# Reading a nanobody interface with acyl carrier protein

Target, a bacterial acyl carrier protein: MSDLKYELKKLIIEECEKDCKIEDIKDDEPLFGPDSVLELDSMDALQISMAIHKKYGLKTTDSKELRKIMESINTMEEYLRNNA

Starting nanobody: QVQLQESGGGLVQPGGSLRLSCAASGFPISFLNMSWVRQAPGEGREWVSYIIVFLDLKYYADSVKGRFTIARDNVKNTLYLLMDSLKSDDTAVYYCARKTKSTNGSNDVDGADVWGQGTQVTVSS

Backbone model:
Amino acid sequence: MSDLKYELKKLIIEECEKDCKIEDIKDDEPLFGPDSVLELDSMDALQISMAIHKKYGLKTTDSKELRKIMESINTMEEYLRNNA
Amino acid sequence: QVQLQESGGGLVQPGGSLRLSCAASGFPISFLNMSWVRQAPGEGREWVSYIIVFLDLKYYADSVKGRFTIARDNVKNTLYLLMDSLKSDDTAVYYCARKTKSTNGSNDVDGADVWGQGTQVTVSS
């Protein structure tokens, strides 16, 4: 697991106040939806987007773009490496 | 003060269509999960659909996939359920509901903290 992936998992657990370990989050699992382990909601998505903007300079709040970015840890890492 | 009010139910023939509306007041829907849940006579509540409004992510129960569409209008602060190809099994009271951040899942019916009063949908041959 890359250092950026580790930081993203830690950020999600802390910002969304999840009761799980970083090791419990798989890189390619969906972050949202009925089959997701974390079961993140709209408030969680907002909090994550604000935290990533603050820490990494994420520059979009468009929901269609955020939806693609926030599908999994892998998609978030790819976006940040290409744009942050 | 916080309120959900459904409308648009009615009597329809099999194969017909209806659009349900859920007007929210006292809170913006933009930052919450919103859902449709139905209850047929003598049955428990069955989740139908929900939306992660901030991301416009939409989910459906297998029983309604391909026939129902959840949508929202953030300006009107209103949630919709567009129902096509209705069957007798769809007869129920339909509720919209707001889930809280502390809910353990978007499909957890017991995790909703605000419910509307419901609108009756009757599909009769």

The site centred on the target's helical Ser42. Around it lay a hydrophobic patch of Phe32, Ala45, Leu46 and Leu66, bordered by Pro34, Arg67 and the acidic Asp41 and Asp44. The binder's CDR2 loop covered the patch and, together with CDR1, hydrogen-bonded to Ser42. Numbering is sequential along each chain and follows no antibody scheme.

All structures and outcomes here are a model's predictions, plausible but never measured. Each trial was compared with the best design so far, called the parent.

## CDR1 and CDR2 around the hydrophobic patch

In trial 1, scoring phenylalanine 54 to valine suggested poorer binding. The binder's Phe54 had rested against the target's Ser42, Ala45, Leu46 and Leu66, whereas the variant could not be placed reliably. Valine was probably too short to span that surface.

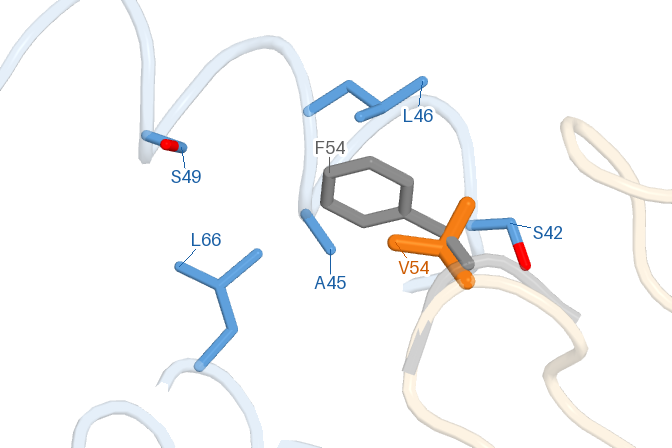
Phenylalanine 54 to valine, with the old side chain gray, the new one orange, and target residues including Leu46 and Leu66 blue. These views use one predicted model apiece and draw its polar contacts as dashes; some don't hold up in repeat predictions, and the text doesn't count them.

Bearing phenylalanine 31 to isoleucine and phenylalanine 54 to isoleucine, the binder of trial 2 was predicted to bind less strongly. Both rings had touched the target's Leu46, and without them the pose was uncertain. Hydrophobic character alone seemed insufficient, though neither edit could be singled out.

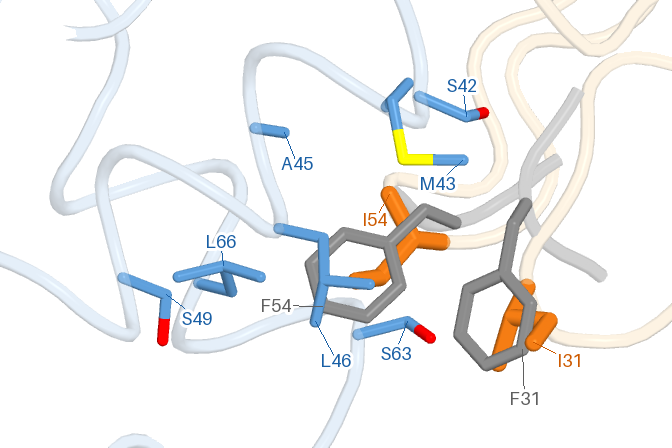
Phenylalanines 31 and 54 to isoleucine, near target Met43, Leu46 and Leu66.

Our calculations for trial 3 indicated that phenylalanine 31 to glutamine disfavored complex formation. No dependable pose emerged, but a polar amide would plausibly be a poor substitute for the ring against the target's Leu46.

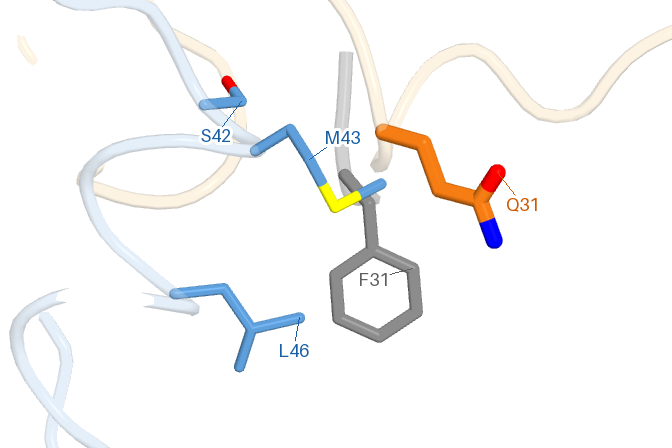
Phenylalanine 31 to glutamine, beside target Ser42, Met43 and Leu46.

Trial 4 paired leucine 57 to isoleucine with tyrosine 59 to glycine, and scoring suggested poorer binding. The binder's Leu57 had leaned on the target's Phe32 and Arg67, while Tyr59 had covered target Gly33 and Pro34 and hydrogen-bonded to the Gly33 backbone. The new contacts were unresolved. Glycine removed an entire side chain, but isoleucine's different branching may also have mattered.

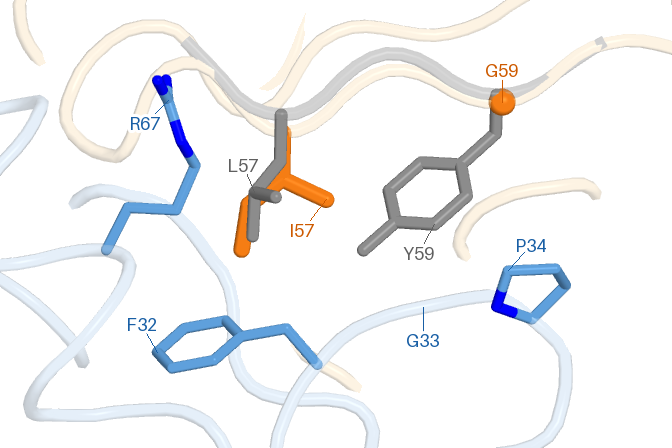
Leucine 57 to isoleucine and tyrosine 59 to glycine, overlaid on the parent's pose by target Phe32, Gly33, Pro34 and Arg67.

With phenylalanine 31 to tyrosine and lysine 101 to tyrosine, the binder of trial 5 was expected to bind with about unchanged strength. Tyr31 preserved the ring's contact with target Leu46, and Tyr101 in CDR3 only grazed target Asp41, as lysine had. The parent was retained.

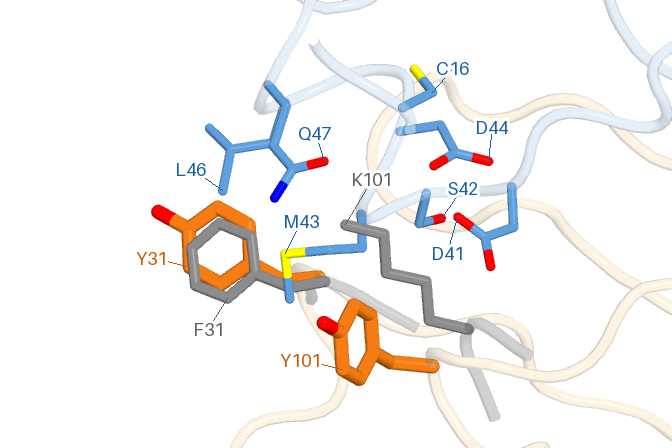
Phenylalanine 31 and lysine 101 to tyrosine, near target Asp41, Met43 and Leu46.

In trial 6, isoleucine 52 to methionine was calculated to disfavor the complex. The binder's Ile52 had fitted against the target's Phe32 and Ser42, and the model found no convincing arrangement for its replacement. A compact, branched side chain may suit this spot better than a long, flexible one.

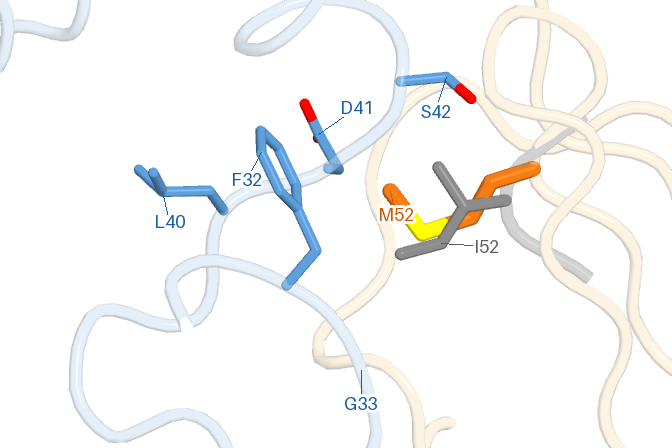
Isoleucine 52 to methionine, beside target Phe32 and Ser42.

Scoring phenylalanine 54 to tyrosine with leucine 57 to valine, in trial 7, suggested poorer binding. One edit added a hydroxyl over the target's hydrophobic patch, and the other shortened the side chain meeting target Phe32 and Arg67. With two edits and an uncertain pose, the cause stayed open.

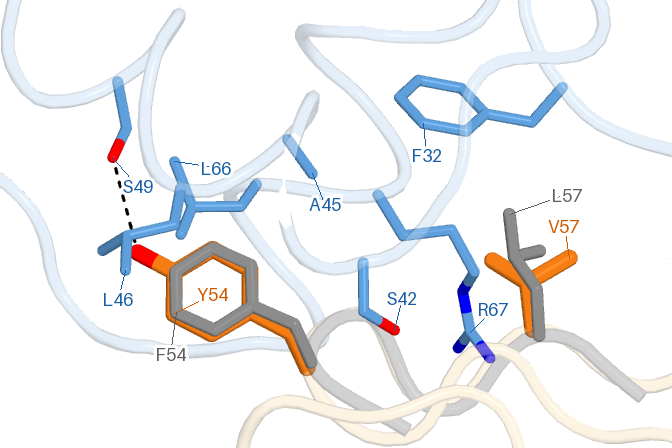
Phenylalanine 54 to tyrosine and leucine 57 to valine, near target Phe32, Leu46, Ser49 and Arg67.

Carrying phenylalanine 54 to asparagine, the binder of trial 8 was predicted to bind less strongly. Its placement was unclear, but a small polar group seemed unlikely to replace a ring's broad contact with the target's Ala45, Leu46 and Leu66.

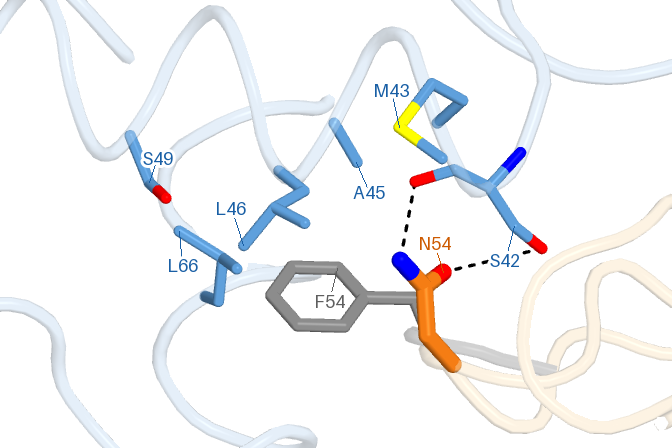
Phenylalanine 54 to asparagine, facing target Ala45, Leu46 and Leu66.

Calculations for trial 9 indicated that isoleucine 52 to tyrosine with leucine 55 to tryptophan disfavored complex formation. Both original residues had contacted the target's Phe32, and Leu55 had also reached target Ala45 and Leu66. Two bulky rings may have crowded this space, although there was no trustworthy pose to confirm it.

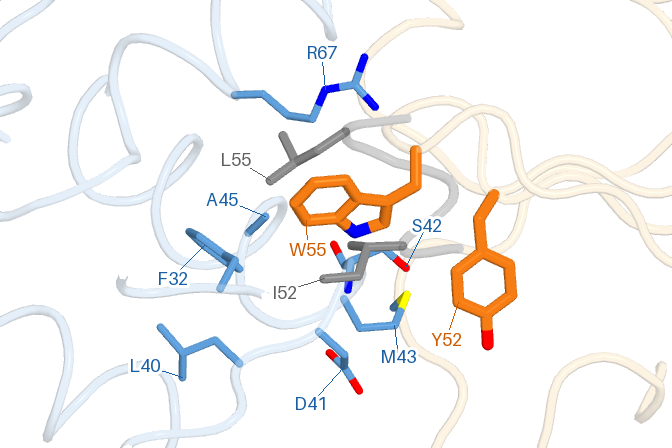
Isoleucine 52 to tyrosine and leucine 55 to tryptophan, around target Phe32, Ser42 and Ala45.

## The acidic edge and the neighboring CDR2 contacts

Trial 10 combined phenylalanine 31 to isoleucine with lysine 101 to arginine, and scoring suggested better binding. Where lysine had merely brushed the target's Asp41, Arg101 formed salt bridges with Asp41 and Asp44 and lay against Asp41 and Met43. Ile31 exchanged the contact with target Leu46 for a hydrogen bond between its backbone and that of Met43.

Arginine's broad guanidinium group can engage two carboxylates at once, which offered a plausible explanation, but neither edit was tested alone. Both were carried forward in the new parent.

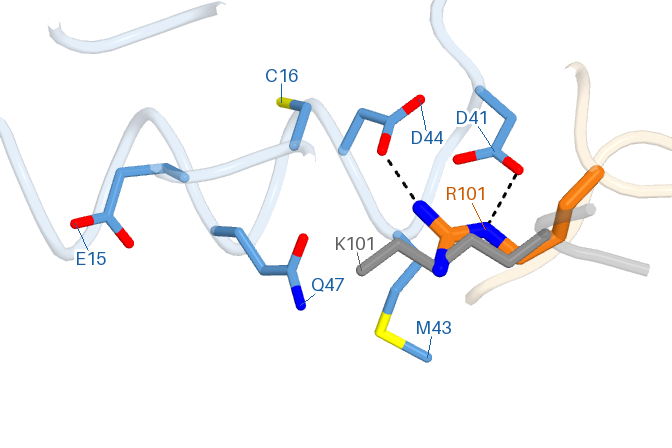
Lysine 101 to arginine, near target Asp41, Met43 and Asp44.

Bearing leucine 55 to isoleucine and tyrosine 59 to glycine, the binder of trial 11 bound less strongly in the model. Ile55 still met the target's Phe32, Leu66 and Arg67 but lost Ala45. Gly59 made no lasting contact where tyrosine had covered target Gly33 and Pro34. Either loss of packing could have contributed.

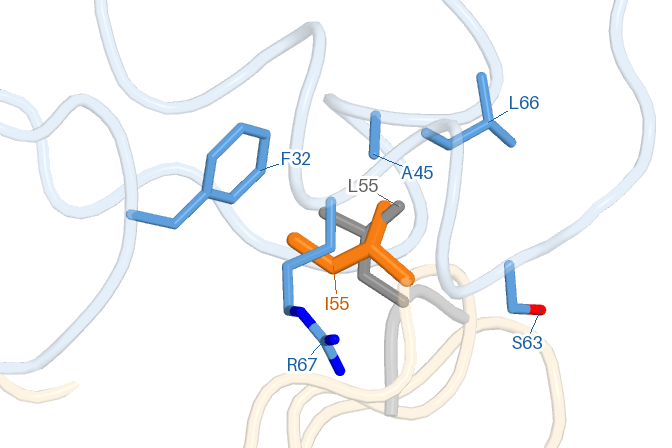
Leucine 55 to isoleucine, among target Phe32, Ala45, Leu66 and Arg67.

For trial 12, our calculations indicated that isoleucine 52 to asparagine with leucine 55 to histidine strongly disfavored the complex. The variant had no well-defined pose. Both edits put polar groups where aliphatic side chains had met the target's Phe32, and burying such groups without hydrogen-bond partners would probably be costly.

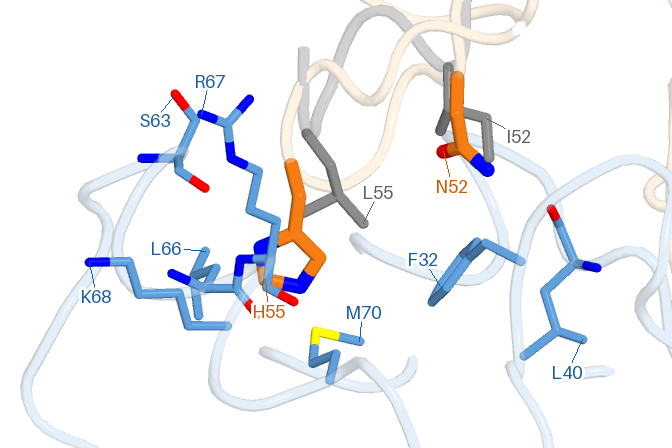
Isoleucine 52 to asparagine and leucine 55 to histidine, overlaid on the parent's pose by target Phe32, Leu66 and Arg67.

Scoring arginine 101 to serine with glycine 105 to glutamate, in trial 13, suggested far poorer binding. Arg101 had bridged the target's Asp41 and Asp44, while Gly105 had held no steady contact in this parent. The variant could not be positioned with confidence. Serine presumably gave up both salt bridges, and glutamate may have added repulsion near the target's acidic residues.

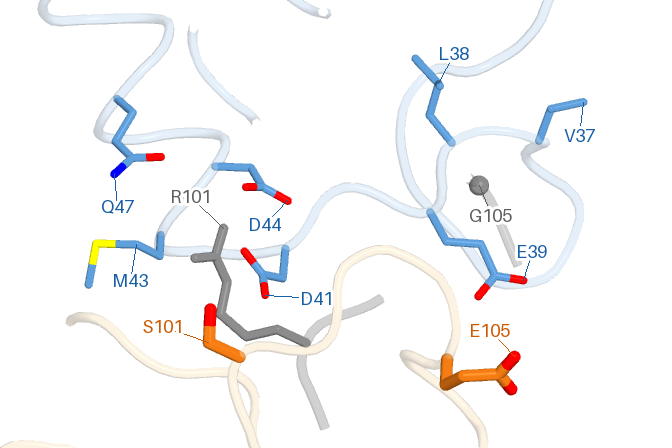
Arginine 101 to serine and glycine 105 to glutamate, near target Glu39, Asp41 and Asp44.

## The loops around the target's Ser42

With leucine 32 to phenylalanine, the binder of trial 14 was predicted to bind far more strongly. This CDR1 position made the same backbone hydrogen bond to the target's Ser42 before and after. Elsewhere, the binder's Asp56 lost its salt bridge to target Arg67, and Arg101 lost its packing against target Asp41.

These contacts did not explain the gain. The larger ring may have supported the loop from within the nanobody, but that was conjecture. The edit was kept in the new parent.

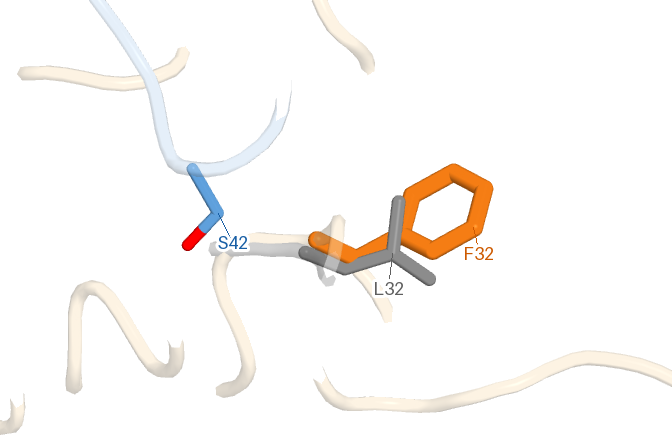
Binder leucine 32 to phenylalanine, beside target Ser42.

Our calculations for trial 15 indicated that isoleucine 31 to phenylalanine with phenylalanine 54 to tyrosine favored complex formation. The restored Phe31 kept the contacts with target Met43 and regained Leu46. Tyr54 retained its ring's contacts and also reached target Ser49, touching it and forming a hydrogen bond. Nearby, the binder's Ser30 gained a backbone hydrogen bond to target Ser42, while the binder's Phe32 and Asn33 each lost a bond to that serine.

Both edits entered the parent, and their shares could not be separated. Tyr54 had also appeared in trial 7, so that earlier setback may have reflected valine 57 or the different surrounding sequence.

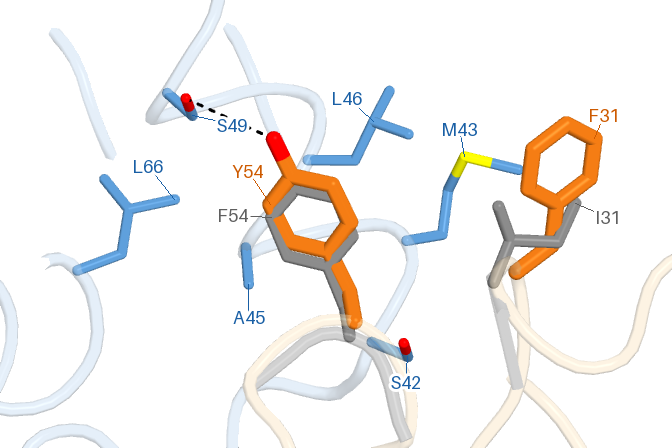
Isoleucine 31 to phenylalanine and phenylalanine 54 to tyrosine, near target Met43, Leu46 and Ser49.

In trial 16, scoring asparagine 33 to leucine with leucine 57 to valine suggested far poorer binding. The binder's Asn33 had touched the target's Asp41 and hydrogen-bonded to the Ser42 backbone, a bond that leucine's side chain cannot make. Valine again shortened the residue facing target Phe32 and Arg67. No reliable pose resulted, and either edit may have been responsible.

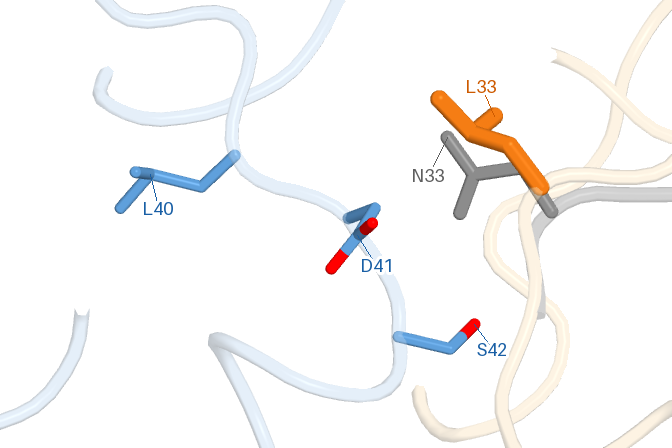
Asparagine 33 to leucine, beside target Leu40, Asp41 and Ser42.

Bearing phenylalanine 31 to methionine and aspartate 108 to lysine, the binder of trial 17 was expected to bind less strongly. Met31 kept the contacts with target Met43 and Leu46. Asp108 had only skimmed target Glu39, and Lys108 found no steady partner despite its complementary charge. The hydrogen bonds to target Ser42 reverted to their pattern before trial 15, and Tyr54 no longer packed against target Ser49. A small shift in seating may have caused the decline, and the parent was retained.

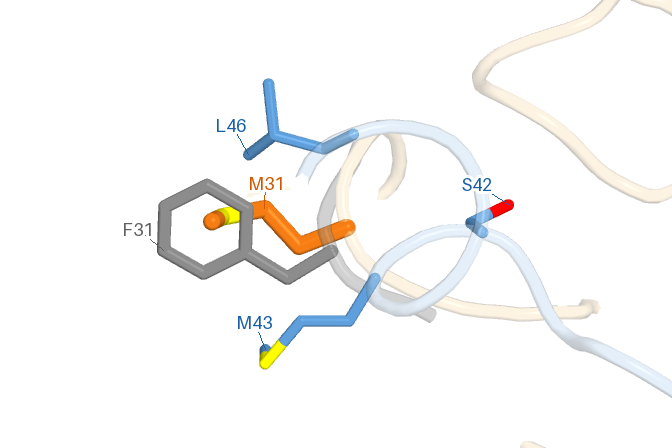
Phenylalanine 31 to methionine, beside target Ser42, Met43 and Leu46.

## The whole interface

The best design overall came from trial 15: QVQLQESGGGLVQPGGSLRLSCAASGFPISFFNMSWVRQAPGEGREWVSYIIVYLDLKYYADSVKGRFTIARDNVKNTLYLLMDSLKSDDTAVYYCARKTRSTNGSNDVDGADVWGQGTQVTVSS

It differed from the start by leucine 32 to phenylalanine, phenylalanine 54 to tyrosine and lysine 101 to arginine. Its predicted binding was far better, and its interface was modelled with confidence.

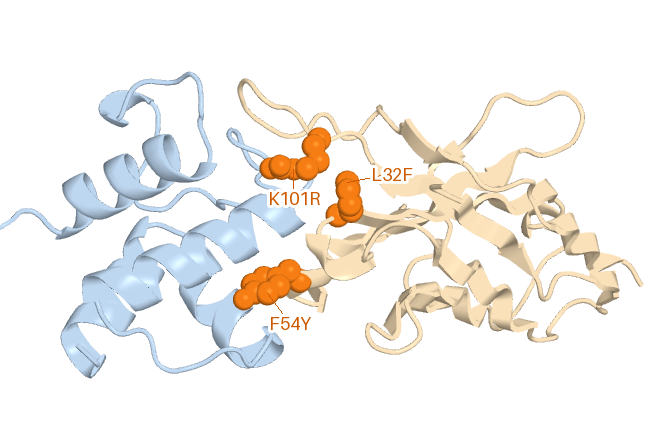
The final complex, with the target pale blue, the binder pale orange, and side chains that differ from the start as orange spheres.

The predictions favored a binder that covered the target's hydrophobic patch with an aromatic ring at position 54, with tyrosine able to reach target Ser49 as well. Around the target's Phe32, they favored the binder's aliphatic Ile52, Leu55 and Leu57, flanked by Tyr59 over target Pro34. In CDR1, the preferred combination was Phe31 against target Met43 and Leu46, Asn33 bonded to the target's Ser42 backbone, and phenylalanine at 32, the only gain traced to a single edit. In CDR3, it was Arg101 paired with the target's Asp41 and Asp44.

The predictions argued against small or polar replacements for the binder's ring at 54, glutamine at 31 and methionine at 52. Less directly, because the edits came in pairs, they also discouraged bulky or polar residues at 52 and 55, β-branched residues at 55 and 57, glycine at 59, and the loss of Asn33 or Arg101.